# Side-chain swaps in a minibinder against an AIG2-like protein

The surface covered by the binder was a mostly helical patch on an AIG2-like family protein from Pirellulaceae, where small nonpolar side chains lay among charged ones. The binder was an 88-residue miniprotein. Every structure was modelled, and each verdict on binding came from a computed interface score, with nothing measured.

Target sequence: MSTFDHFAYGSNLSTSRLRARCPSARPLGVGYVVGRQLRFHKQGVDGTGKADAFYTGEHTDILWGVIYRSALEEKPILDACESLGDGYQHATVEVRLADRVVSTFLYQAMPHRIDAALQPADWYHQHVIDGAREHALPSDYQQMIHRWGKAIYTS

Starting binder: MEELKKWFEERFPGAFDEILKLYEEYKEEMEKEGKPTEKFSLEEFVEFQKKVMEDAEPLIKKGDKKAYKVILTLAAIALANGLPPPDD

In the starting model, binder F48 rested on target A80 and C81, while V52, D55, A56 and L59, also in the third helix, surrounded target P76. L74 in the fourth helix met target E73 and I77. In the binder's tail, L83 lay against target A20 and R21, D87 formed salt bridges with target R17 and R21, and D88 with target K42 and R113.

Each round applied paired swaps to the working design, the best binder so far and initially the starting sequence.

## Round 1: L59A and D88N

This pair brought a large predicted loss. Alanine shortened a side chain that had touched target P76, and asparagine removed the charge that had paired with target K42 and R113. Either might have mattered, but the variant could not be placed reliably.

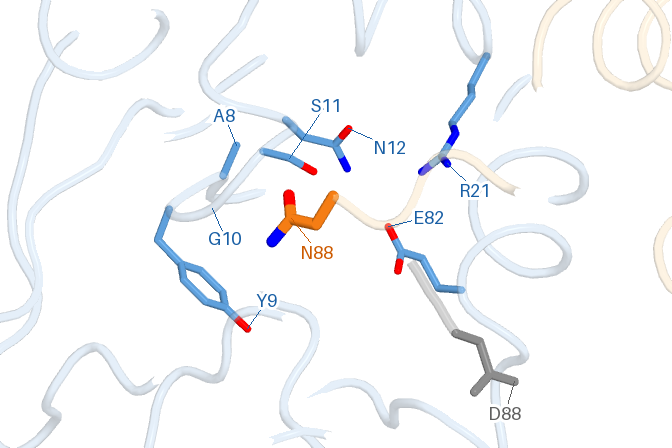
D88N laid onto the earlier pose near target S11, N12 and R21, with the old side chain gray, the new one orange and target residues blue. Only one of the repeated predictions is pictured each time, with dashes for its possible hydrogen bonds; a bond that most other predictions lack is treated as absent in the text.

## Round 2: A56M and I71Y

The variant was far inferior by the score. A56 had sat against target P76, and I71 had grazed target E73 and I77. The larger replacements may have crowded that helix, though the binding geometry was too uncertain to tell.

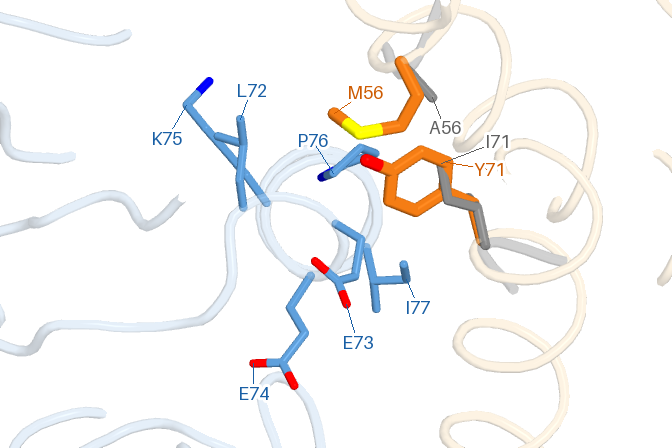
A56M and I71Y laid onto the earlier pose beside target E73, P76 and I77.

## Round 3: V70I and L74A

These swaps were predicted to destabilize the complex severely, and no dependable arrangement emerged. V70 had only brushed target E73, whereas L74 had covered target E73 and I77 with a reach that alanine lacks.

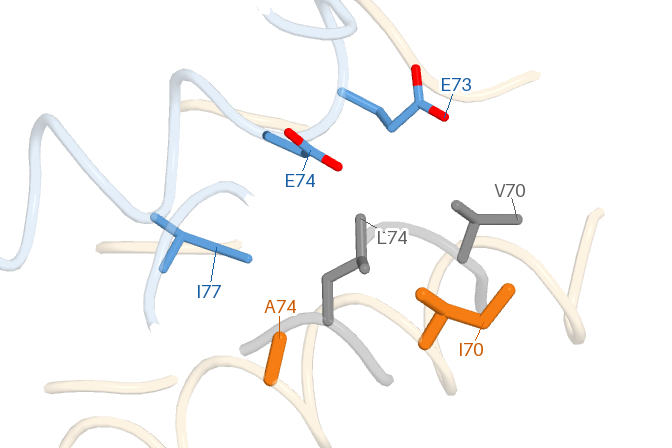
L74A and V70I with target E73, E74 and I77.

## Round 4: D55E and D88F

A large predicted loss followed. Glutamate kept a negative charge where D55 had met target P76 and the acidic D79, and phenylalanine could not reproduce the salt bridges of D88. The variant's own contacts were unresolved.

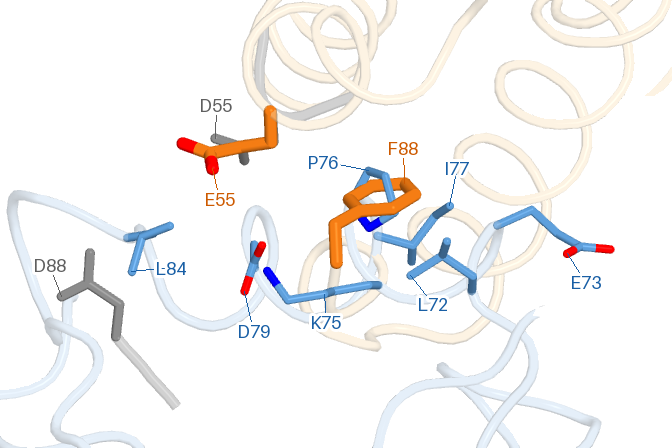
D88F and D55E laid onto the earlier pose, with target P76, D79 and L84.

## Round 5: P85Y and P86G

The result was inferior by the score. P85 had made no lasting contact, and P86 had only skimmed target R21 and K50. Prolines restrict the backbone, so a looser tail might explain the loss and the uncertain placement.

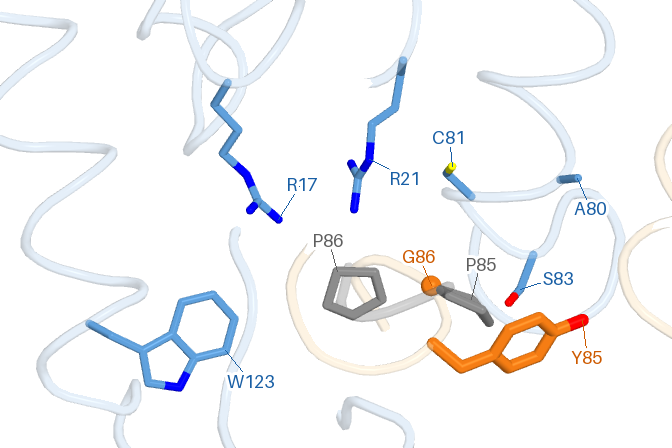
P86G and P85Y with target R17, R21 and C81.

## Round 6: A75L and P86W

The complex was predicted to be much less stable. Both swaps added bulk at marginal contacts, A75 by target I77 and P86 by target R21 and K50. Without a trustworthy model, the cause remained open.

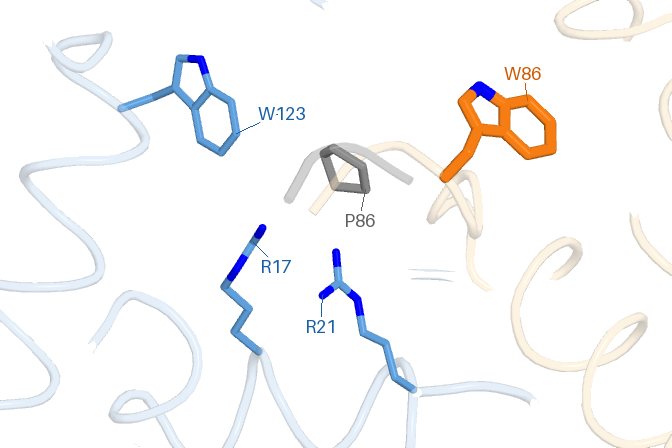
P86W laid onto the earlier pose near target R17, R21 and W123.

## Round 7: L59F and D88R

This variant proved far inferior by the score, and its position was unresolved. Phenylalanine put a rigid ring where leucine had met target P76. Arginine reversed a charge that had faced target K42 and R113, inviting repulsion.

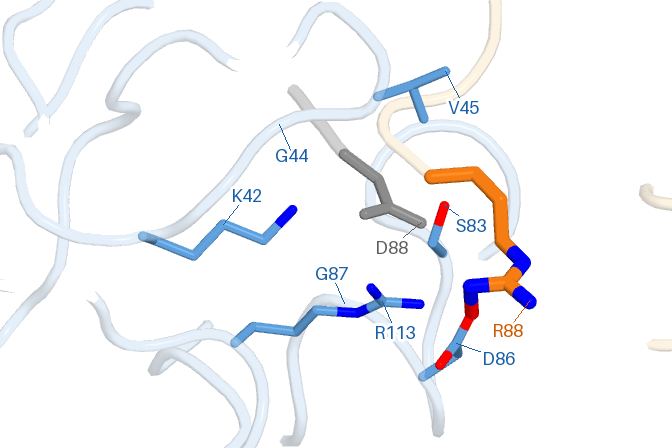
D88R with target K42, D86 and R113.

## Round 8: A56L and L83I

The predicted loss was large, with no reliable placement. Like methionine earlier, leucine may have been too big beside target P76. Isoleucine also moved a branch nearer the backbone where L83 had met target A20 and R21.

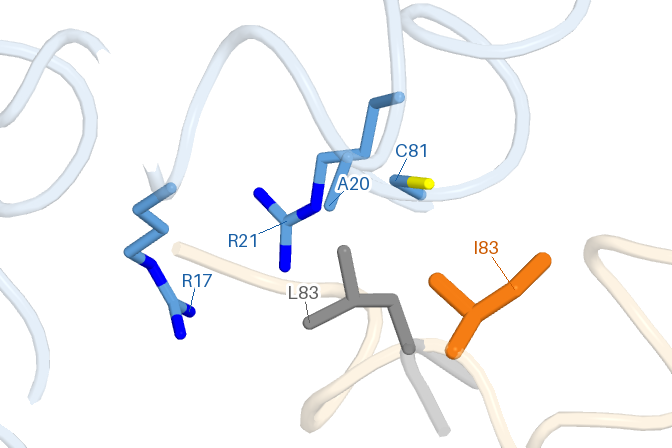
L83I with target A20, R21 and C81.

## Round 9: D55N and A67L

These swaps produced a large predicted gain, and both entered the working design. N55 kept the contacts with target P76 and D79 while shedding its charge, plausibly easing repulsion from D79. L67 lightly touched target E73, where alanine had made no stable contact, and binder D87 gained contact with target S83. Neither swap was tested alone, so the credit could not be divided.

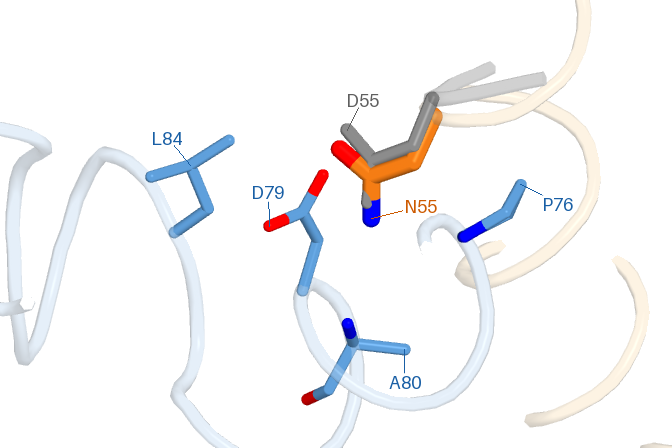
D55N with target P76, D79 and A80.

## Round 10: F48S and P86R

Against the new working design, this pair was far inferior by the score. Serine gave up the contact F48 had made with target A80 and C81, a likely cost in nonpolar burial. R86, like the proline, made only glancing contacts. Binder K51 and D87 also lost their hydrogen bond and contact, respectively, with target S83.

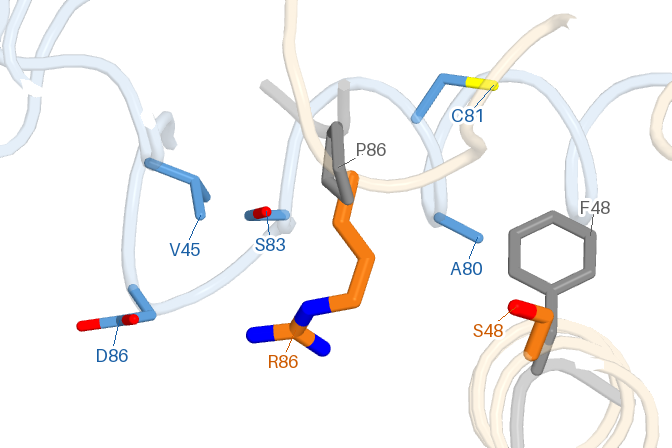
P86R and F48S with target A80, C81 and S83.

## Round 11: L74V and L83V

Shortening both leucines was predicted to destabilize the complex. Binder position 74 shifted from target E73 to P23 and I77, while position 83 kept target R21 but exchanged C81 for A20. Binder K51 and D87 let go of target S83, and D87 lost a salt bridge to target R113, suggesting a shifted fit.

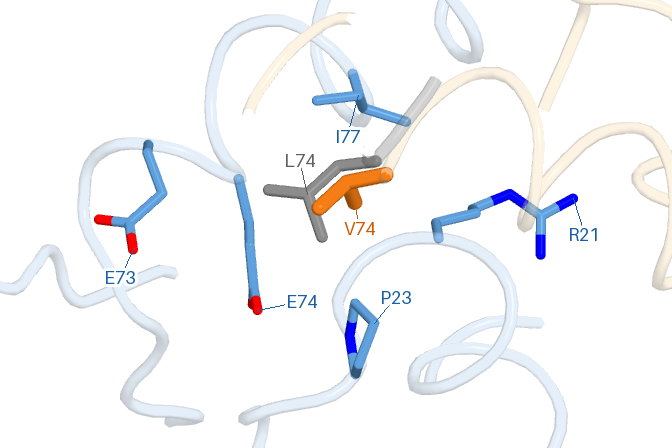
L74V with target P23, E73 and I77.

## Round 12: L59D and P85I

The outcome was a large predicted loss, and the binder could not be positioned with confidence. Aspartate put a charge where L59 had lain against the nonpolar target L72 and P76, probably a poor match. P85 had no persistent contact, although it may have shaped the tail.

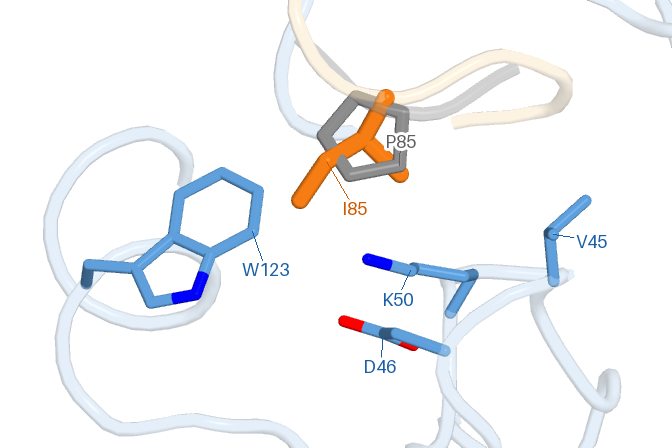
P85I with target V45, D46 and K50.

## Round 13: V52I and N81S

The design came out far inferior by the score. I52 retained valine's contacts with target P76 and I77, while S81 loosened the contact with target A20. In the tail, D87 traded target R113 and S83 for a salt bridge to R17, and D88 gained a hydrogen bond to target S83. These mixed changes did not clearly explain so large a drop.

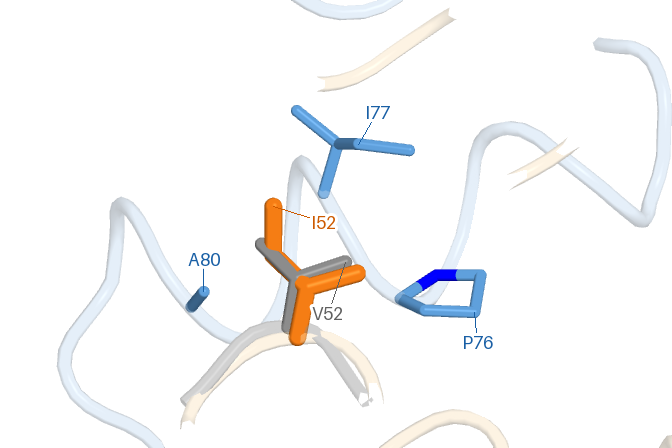
V52I with target P76, I77 and A80.

## Round 14: Y68R and I77K

The pair was superior by the score and was carried into the working design. Neither binder position held a stable target contact before or after, and binder D87 lost its contact with target S83, so the contacts did not explain the gain. Added positive charge may have complemented the acidic target helix from a distance.

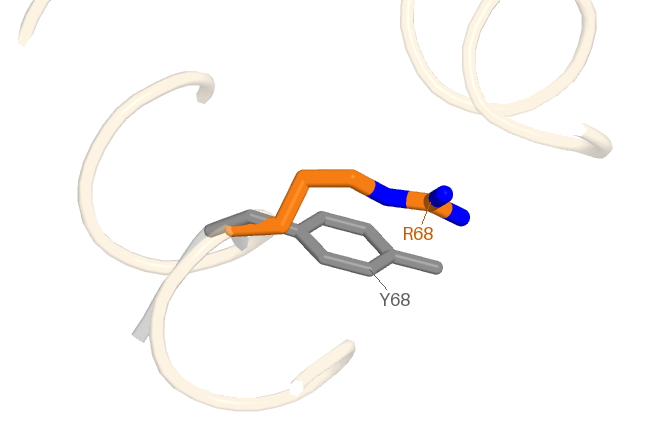
Y68R, with no target residue close enough to be drawn.

## Round 15: F48Y and A78R

The swaps were predicted to destabilize the complex sharply. Y48 only grazed target I77 and C81, where phenylalanine had sat firmly on A80 and C81. R78 reached target C81 but brought its positive charge near target R21, and binder L83 lost both those partners. A hydroxyl at a nonpolar site and charge repulsion were both plausible causes.

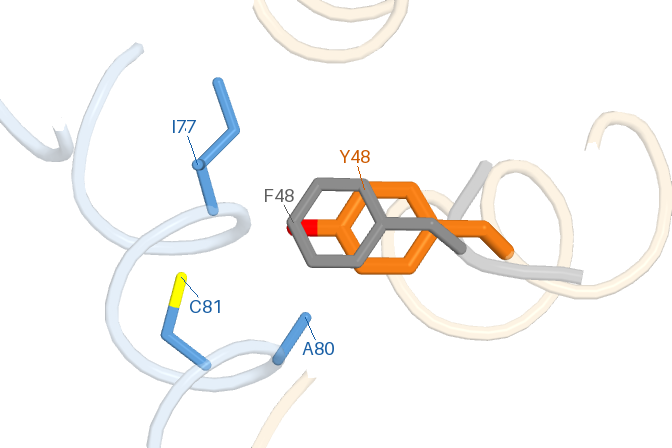
F48Y with target I77, A80 and C81.

## Round 16: V52G and L67K

A large predicted loss resulted. Glycine, which lacks a side chain and favors helices poorly, kept only faint contact with target P76 and I77, and K67 lost the light touch on target E73. Binder L59, I71 and L83 parted from target L72, P76 and C81, respectively. New contacts, including a hydrogen bond from binder N55 to the backbone of target P76, apparently did not compensate.

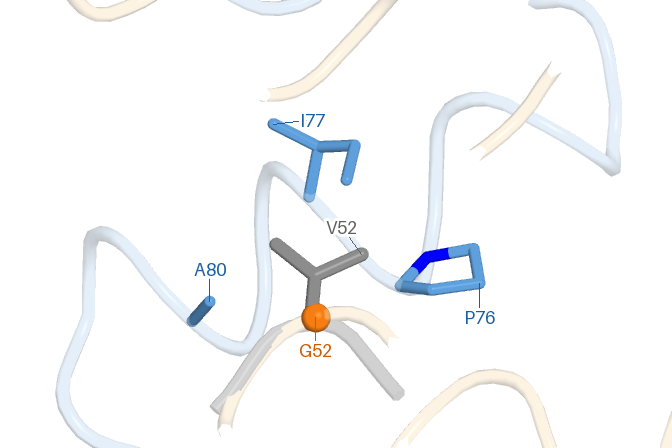
V52G with target P76, I77 and A80.

## Round 17: A75M and D88E

This variant was far inferior by the score. M75 made firmer contact with target I77, and E88, like the aspartate in the working design, touched the target only lightly. However, binder F48 left target A80 and C81, and binder I71 left target P76, suggesting that a local improvement came at the expense of the wider fit.

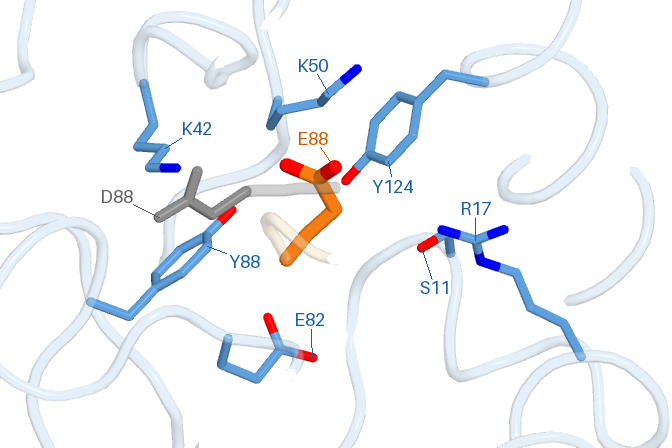
D88E with target R17, K42, K50 and E82.

## The resulting design

The best design came from round 14 and carried D55N, A67L, Y68R and I77K. It was far superior to the start by the score, with a confidently predicted interface.

Final binder: MEELKKWFEERFPGAFDEILKLYEEYKEEMEKEGKPTEKFSLEEFVEFQKKVMENAEPLIKKGDKKLRKVILTLAAKALANGLPPPDD

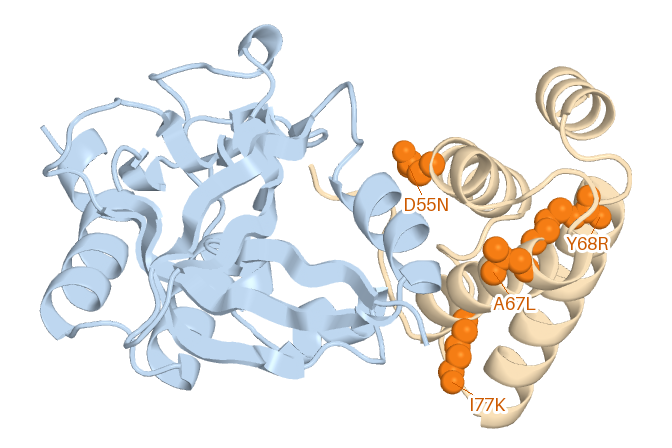
The final complex, with the target pale blue, the binder pale orange and side chains that differ from the start as orange spheres.

## What the predictions favored

The modelled interface centered on the target helix spanning L72 to C81. Binder V52, A56, L59 and I71 enclosed target P76, F48 covered target A80 and C81, and L74 met target E73. The predictions favored keeping these nonpolar side chains at their existing sizes, with neutral asparagine at binder position 55 beside target D79. In the tail, they favored L83 against target R21 and C81, P86 against C81, and an acidic D87 pairing with target R17 and R21.

Leucine at binder position 67 and basic residues at 68 and 77 accompanied predicted gains, though paired swaps left every individual assignment tentative. The predictions argued against enlarging binder A56, putting polar groups at 48 or 59, shortening L74, and placing positive charge near target R21. Every variant that replaced a tail proline or D88 was also inferior by the score, even though D88 ended with only light contacts.